# A nanobody against the helical face of a Spiroplasma IIA protein

The target is the cellobiose-specific IIA component of the Spiroplasma PTS system: MNKEKLEEISMGLISNSGMAKSSAMMAIQAAKEKKWSEADQLIKEAQESLATAGQIHMEVIAEEAKGNPINFSPLYMHSEDQMITAQLAVEMAVEIIYLHKNK

The starting nanobody, numbered sequentially along its chain, is: QVQLVESGGGLVQPGRSLRLSCAASGYIFSIVNMAWYRQAPGKQRELVASIFSDGFIYYADSVKGRFTISRDNGKNTVYLQMNSLKPEDTAVYYCNVNHSDYWGQGTQVTVSS

Here is the predicted structure of the unmutated complex.
Amino acid sequence: MNKEKLEEISMGLISNSGMAKSSAMMAIQAAKEKKWSEADQLIKEAQESLATAGQIHMEVIAEEAKGNPINFSPLYMHSEDQMITAQLAVEMAVEIIYLHKNK
Amino acid sequence: QVQLVESGGGLVQPGRSLRLSCAASGYIFSIVNMAWYRQAPGKQRELVASIFSDGFIYYADSVKGRFTISRDNGKNTVYLQMNSLKPEDTAVYYCNVNHSDYWGQGTQVTVSS
């Protein structure tokens, strides 16, 4: 995979992961204000952004499976960290909202 | 609602410095990744630098060692310190949140004798 394609993939992962994390955190704020419908919609948006990031990430996984590994890229490595931490943030936001709803 | 207001552009001679600022609103600023992009006439918009919420920083090869990205979460502001400016840095500079497709008006930087 050439450097330009890997950078494009990395930016796609970062963009979608950032949107997911932002939506998840905003969902928690909405839940603190008892805006339950808004909180649920923001979680749905976060989950959609994570799904898009997962689709982009599959391009790298598929190339690795074909024997075309990527070259070392700190940007790409950080993009995977952004994706994983965003996934955790969304999972935690769901639990935090549940706790707020069931007080 | 997101608003991005870039400022600090201008006309400067080669070798001089400019500092760009971008005020962002509508997000929880401390958790978003901020970036600067630029677009020269007739060219595609290109990434210049990113500063992530966790402190990770990325620079395009063309600006490494000359440009410094920073942020002030208390002011919801990202900065680009541009030193040793060259004519090829001439472009409209845009700030960006989370590498998204939302763009403000940008600020013009012109480097010419």

The site lies across the target's helices. One stretch runs from Lys3 to Gln29 and mixes greasy side chains (Met11, Ile14, Met25) with polar ones (Glu7, Ser15, Lys21, Ser22). Another supplies Pro74, Leu75, His78 and Gln82. At the outset, the nanobody's CDR1 reaches target Lys21, Met25 and Gln82, CDR2 gathers around His78, and CDR3 lies near Ser15.

All structures and effects described here are computed from models of the interface, and none is measured. Each mutant is compared with the parent sequence, meaning the best design up to that point. Mutations are always in the nanobody.

## CDR2 and its neighbours around target His78

The first mutant changes isoleucine 31 to leucine and phenylalanine 52 to tryptophan. Predicted binding is greatly reduced. In the parent, Ile31 rests against target Lys21 and Met25, while Phe52 fits among Ile14, His78 and Gln82. The mutant cannot be placed reliably on the target. The larger ring may crowd its site, though leucine's different branching could also be responsible.

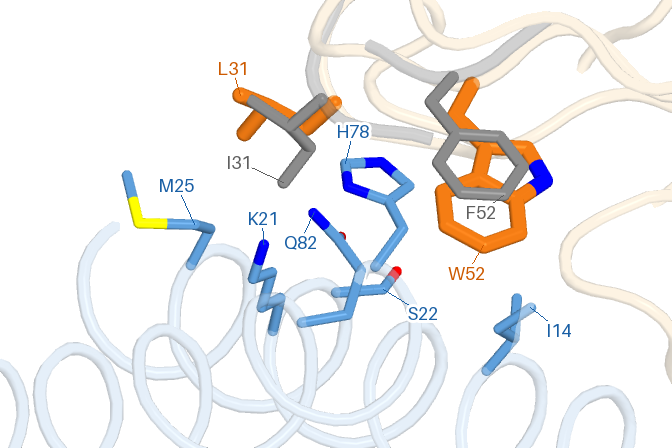
Phenylalanine 52 to tryptophan and isoleucine 31 to leucine near target Ile14, Lys21, Met25 and His78, with old side chains gray, new ones orange and target residues blue. Throughout, dashed lines are the polar contacts of just the one model drawn; the text goes by what most predictions agree on, which may be fewer bonds.

Next come isoleucine 28 to tryptophan, phenylalanine 52 to leucine and isoleucine 57 to threonine, which together improve predicted binding. Trp28 takes over the contact with target Met25, offering it a broader surface. Leu52 keeps target Ile14 and His78 but lets go of Gln82, and position 57 has no stable contact before or after. The nanobody's Phe56 now reaches target Pro74 and its Tyr58 leans on Glu7, while its Asp61 loses a salt bridge to Lys3. The gain cannot be assigned to one mutation, and all three enter the parent sequence.

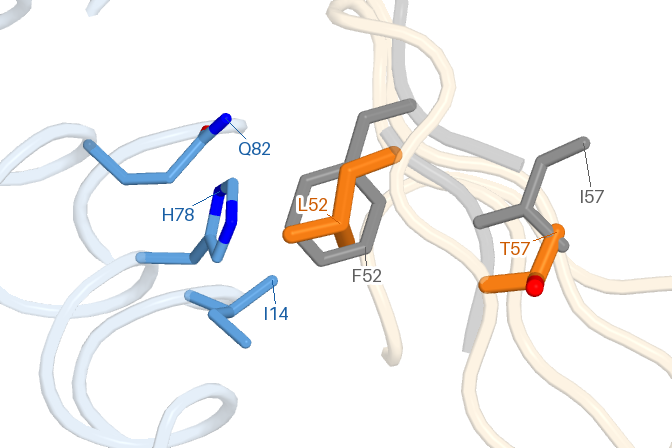
Phenylalanine 52 to leucine and isoleucine 57 to threonine, with target Ile14, His78 and Gln82.

With aspartate 54 to glutamate and phenylalanine 56 to methionine, predicted binding is sharply reduced, and no dependable arrangement emerges. Asp54 had hydrogen-bonded to target His78, and Phe56 had covered Pro74, Leu75 and His78. A longer acid and a flexible chain in place of a flat ring preserve the general chemistry, so shape may be what matters here.

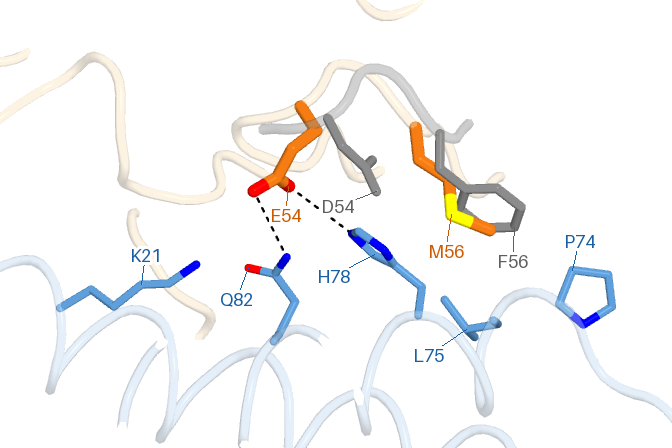
Aspartate 54 to glutamate and phenylalanine 56 to methionine beside target Pro74, Leu75 and His78.

Pairing leucine 52 to methionine with asparagine 98 to proline reduces predicted binding severely. Leu52 had touched target Ile14 and His78, while Asn98 made hydrogen bonds to Ser15, Ser22 and the backbone of Gly18. The mutant's position is uncertain. Proline lacks both a backbone NH and a polar side chain, making it a plausible culprit, although methionine may contribute.

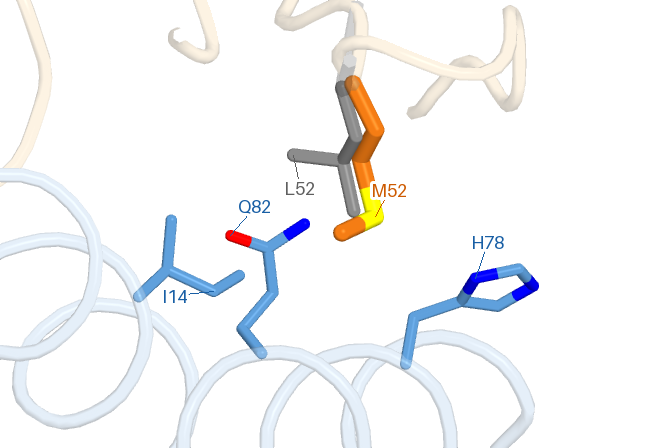
Leucine 52 to methionine, laid onto the parent's pose, with target Ile14, His78 and Gln82.

Another mutant takes leucine 52 to asparagine and serine 53 to histidine. Predicted binding is much reduced, with no trustworthy docking. Asparagine is about leucine's size but would put a polar amide against the target's greasy Ile14. Histidine adds bulk where Ser53 only grazed target Lys21 and Gln82.

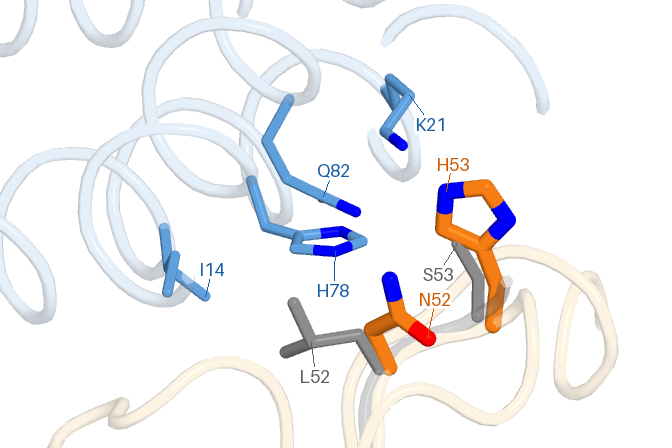
Leucine 52 to asparagine and serine 53 to histidine, laid onto the parent's pose, near target Ile14, Lys21, His78 and Gln82.

Changing phenylalanine 56 to tryptophan and asparagine 98 to valine brings a large reduction in predicted binding, and the nanobody finds no settled position. Valine cannot supply Asn98's side-chain hydrogen bonds, and tryptophan may fit the target's Pro74, Leu75 and His78 patch less neatly than phenylalanine.

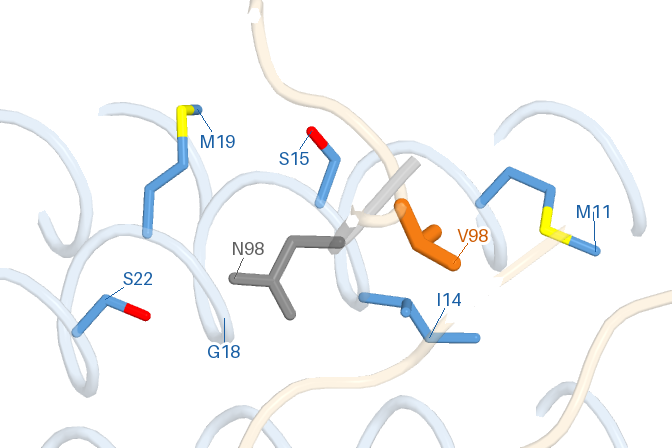
Asparagine 98 to valine, laid onto the parent's pose, with target Ser15, Gly18 and Ser22.

## The polar contacts at target Lys21 and Glu7

Isoleucine 31 to valine, together with serine 53 to aspartate, improves predicted binding. Where Ser53 made only glancing contact, Asp53 forms a salt bridge with target Lys21 and a hydrogen bond with Gln82. A short acid suits this spot between a positive charge and an amide. The smaller Val31 stays against Lys21 but gives up Met25, and Asn98 loses its bond to target Ser22. The new charge pair is the likeliest explanation, though it is not tested alone. Both mutations are kept.

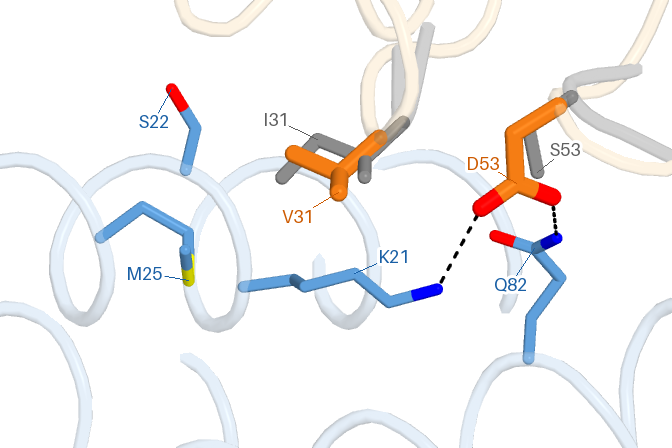
Isoleucine 31 to valine and serine 53 to aspartate, with target Lys21, Ser22, Met25 and Gln82.

When aspartate 53 goes to tyrosine and tyrosine 58 to tryptophan, predicted binding is heavily reduced and the complex cannot be modelled with confidence. The first mutation removes the charge that paired with target Lys21. The second removes the hydroxyl suited to bonding with target Glu7, and enlarges a ring that sat against Met11 and Leu75.

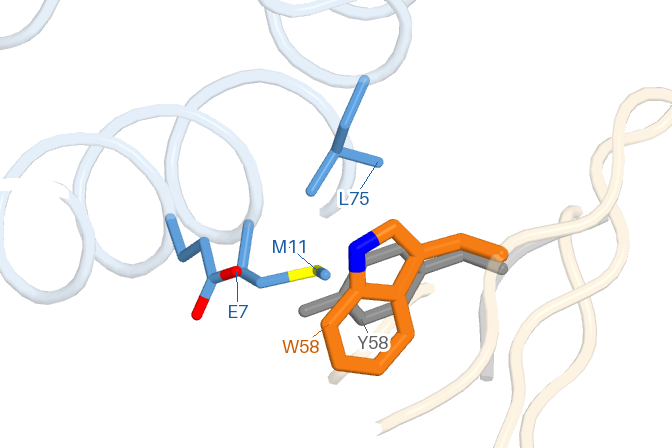
Tyrosine 58 to tryptophan beside target Glu7, Met11 and Leu75.

## CDR3 and CDR1 along the Ser15 helix

Histidine 99 to glycine, made alone, improves predicted binding. His99 had lain against target Met11 and Ser15, with a backbone hydrogen bond to Ser15, whereas Gly99 just brushes that serine. Asn98 also loses its hold on target Gly18. The gains appear in CDR1, where Trp28 adds contacts with target Ser22 and Met26 and a backbone hydrogen bond to Ser22. Removing the side chain, or loosening the loop, may let the nanobody seat itself better. Gly99 joins the parent sequence.

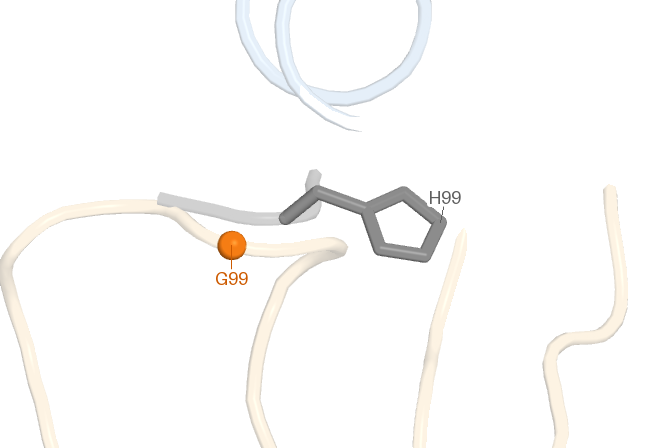
Histidine 99 to glycine, with the old nanobody laid onto the new pose and no target residue close enough to draw.

The combination of aspartate 54 to leucine and asparagine 98 to threonine reduces predicted binding substantially. Asp54 was only just touching target His78, and Leu54 finds no lasting partner. Thr98 retains Asn98's contact with target Met11 and its backbone bond to Ser15, but loses Ile14. Elsewhere, the nanobody's Asn33 loses its hydrogen bonds to target Gln82 and the Ile14 backbone, and Val31 loses Met25, which it had regained. New contacts with target Gly18 and Met19 apparently do not compensate.

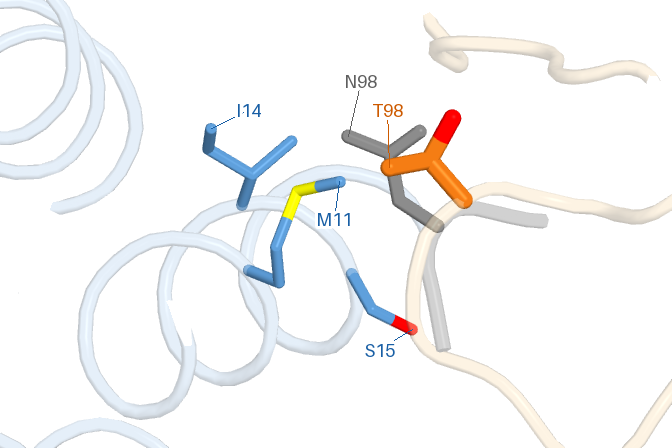
Asparagine 98 to threonine near target Met11, Ile14 and Ser15.

For valine 31 to serine with asparagine 98 to tyrosine, predicted binding is reduced by a wide margin. Val31 had nestled against target Lys21, Ser22 and Met25, with a backbone bond to Lys21, and serine keeps only faint contact. Tyr98 touches target Ser15 but loses the backbone bond there, along with Met11 and Ile14. The whole nanobody shifts, separating Trp28 from target Ser22 and breaking Asn33's bond to Ile14.

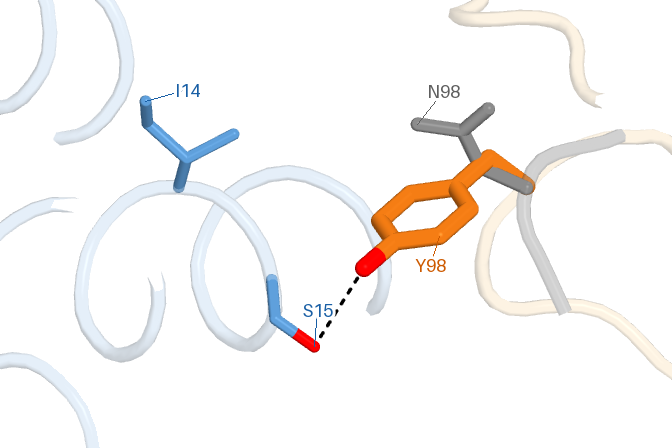
Asparagine 98 to tyrosine near target Ile14 and Ser15, with the old nanobody laid onto the new pose.

Valine 31 to tyrosine and aspartate 54 to asparagine leave predicted binding greatly reduced. Asn54 actually gains a hydrogen bond to target His78. Tyr31, however, loses Ser22 and the backbone bond to Lys21 while still touching Lys21 and Met25. The nanobody's Asn33 also parts from target Ile14, and its Leu47 from Glu7. The large ring may be propping the loop away from the helix.

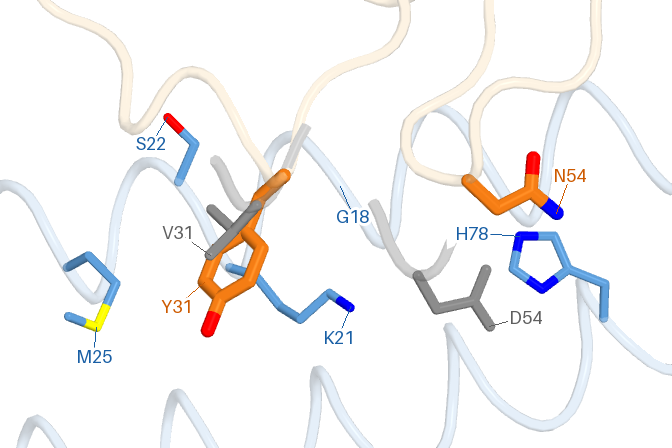
Valine 31 to tyrosine and aspartate 54 to asparagine, with target Lys21, Ser22, Met25 and His78.

A mutant carrying phenylalanine 56 to serine and serine 100 to histidine shows a steep reduction in predicted binding and has no clear docking position. Serine is too small to cover target Pro74, Leu75 and His78 as the ring did. Ser100 had touched target Met19 and bonded through its backbone to Ser15, and histidine's effect there cannot be separated out.

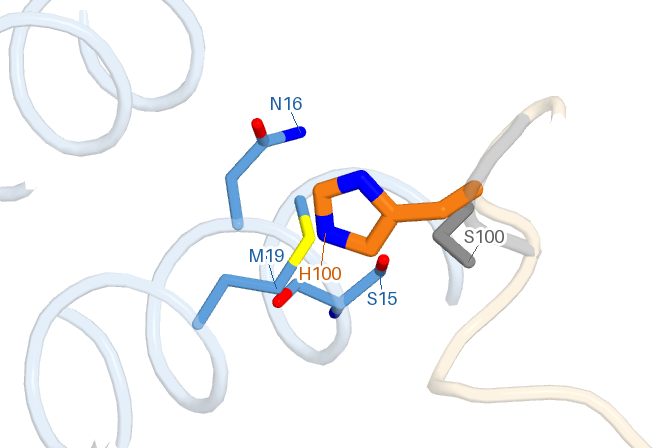
Serine 100 to histidine, laid onto the parent's pose, beside target Ser15, Asn16 and Met19.

With alanine 35 to tyrosine and asparagine 98 to tyrosine, predicted binding is drastically reduced. Ala35 had skimmed target Met11, and Asn98 sat against Met11, Ile14 and Ser15. No reliable complex is obtained, perhaps because this stretch of helix leaves too little room for the added rings.

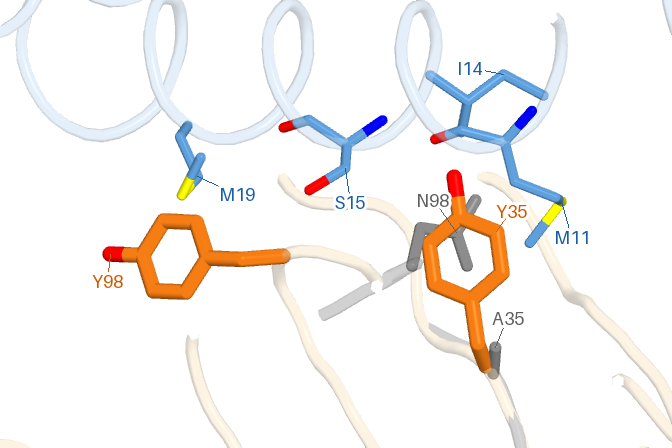
Alanine 35 to tyrosine and asparagine 98 to tyrosine, laid onto the parent's pose, near target Met11, Ile14, Ser15 and Met19.

## The loop edges near target Met19 and Met26

Tyrosine 27 to methionine, paired with asparagine 98 to serine, improves predicted binding. Met27 grazes target Ser22 and Met26 just as tyrosine did. Ser98 keeps the backbone bond to target Ser15 while shedding asparagine's other contacts. The contacts do not explain the gain, though a small side chain at 98 would be consistent with the glycine result next door. Both mutations carry forward.

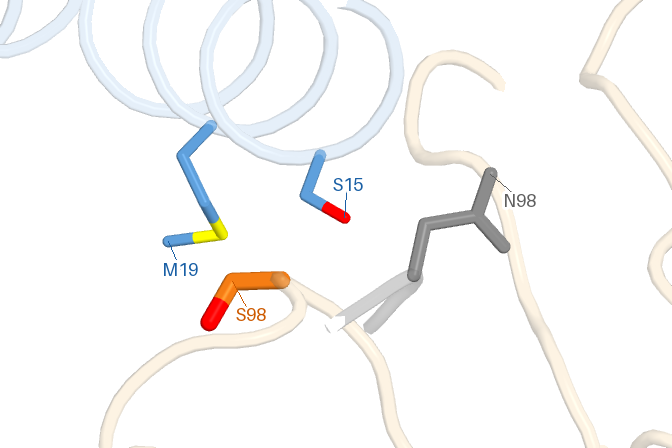
Asparagine 98 to serine near target Ser15 and Met19, with the old nanobody laid onto the new pose.

After serine 100 to glutamate and tyrosine 102 to histidine, predicted binding is improved, and the parent sequence adopts both. Position 100 has no stable contact in either design, His102 drops tyrosine's light touch on target Met19, and Ser98 loses its backbone bond to Ser15. Nothing in these contacts accounts for the result.

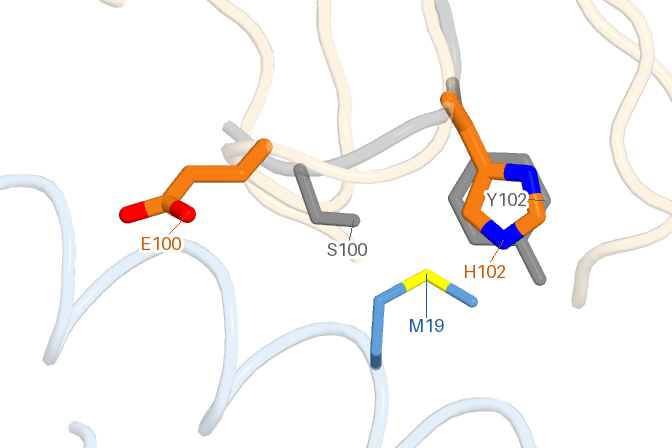
Serine 100 to glutamate and tyrosine 102 to histidine, with target Met19.

Mutating methionine 27 to leucine and asparagine 33 to leucine strongly reduces predicted binding. Leu27 picks up target Met19. Leu33 still touches target Ile14, but cannot make asparagine's hydrogen bonds to the Ile14 backbone and Gln82. Although Asp54 gains a bond to target His78, Trp28 loses Met26, and Val31 loses Met25 and its bond to Lys21. This suggests that Asn33 helps anchor CDR1.

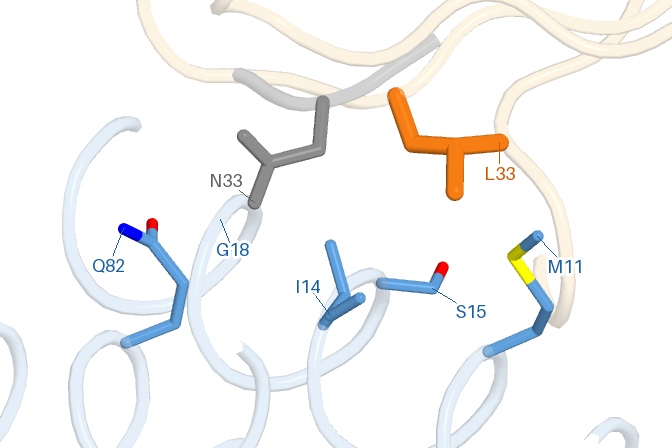
Asparagine 33 to leucine among target Met11, Ile14, Ser15, Gly18 and Gln82.

Tryptophan 28 to isoleucine with phenylalanine 56 to histidine leaves predicted binding far weaker, a large reduction. Ile28 preserves most of tryptophan's contacts but falls short of target Gln29. The more polar His56 has no stable hold on target Pro74, Leu75 or His78. Ser98 recovers its bond to target Ser15, but Asp53's salt bridge and Val31's backbone bond to Lys21 both disappear. Losing the phenyl ring may be the larger problem.

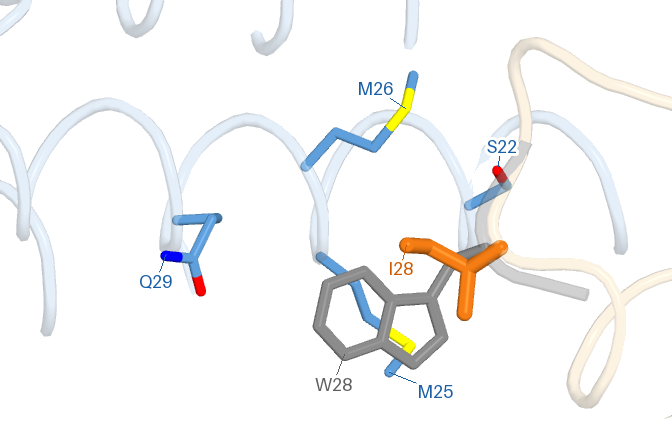
Tryptophan 28 to isoleucine beside target Ser22, Met25, Met26 and Gln29.

## The whole interface

The best design carries Met27, Trp28, Val31, Leu52, Asp53, Thr57, Ser98, Gly99, Glu100 and His102. Its interface is modelled with confidence, and its predicted binding is greatly improved over the start.

Its sequence is: QVQLVESGGGLVQPGRSLRLSCAASGMWFSVVNMAWYRQAPGKQRELVASILDDGFTYYADSVKGRFTISRDNGKNTVYLQMNSLKPEDTAVYYCNVSGEDHWGQGTQVTVSS

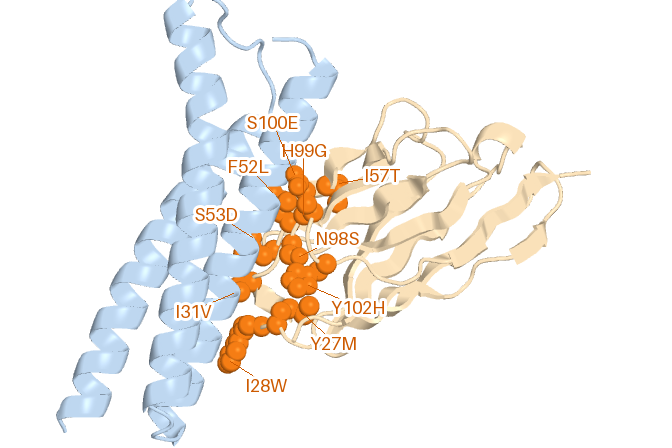
The final complex, with the target pale blue, the nanobody pale orange and side chains that differ from the start shown as orange spheres.

Since most mutations came in groups, the preferences at individual positions are inferences. In CDR1, the predictions favor a broad aromatic at 28 spanning target Ser22, Met25, Met26 and Gln29. They also favor a compact, branched hydrophobe at 31 against Lys21 and Met25, and an amide at 33 bonding to Gln82 and the Ile14 backbone.

In CDR2, they favor leucine at 52 between target Ile14 and His78, aspartate at 53 facing Lys21 and Gln82, and phenylalanine at 56 over Pro74, Leu75 and His78. Tyr58 supplies a hydroxyl for target Glu7. From the framework, Leu47 covers target Met11 and Asp61 pairs with Lys3.

CDR3 fares best in the models with small residues at 98 and 99, leaving Val97 and Ser98 against target Met19. The predictions argue against large rings at 31, 35, 53 or 98, against proline or a beta-branched residue at 98, and against replacing Asn33, Asp54 or Phe56, since every mutant that does so has much lower predicted binding.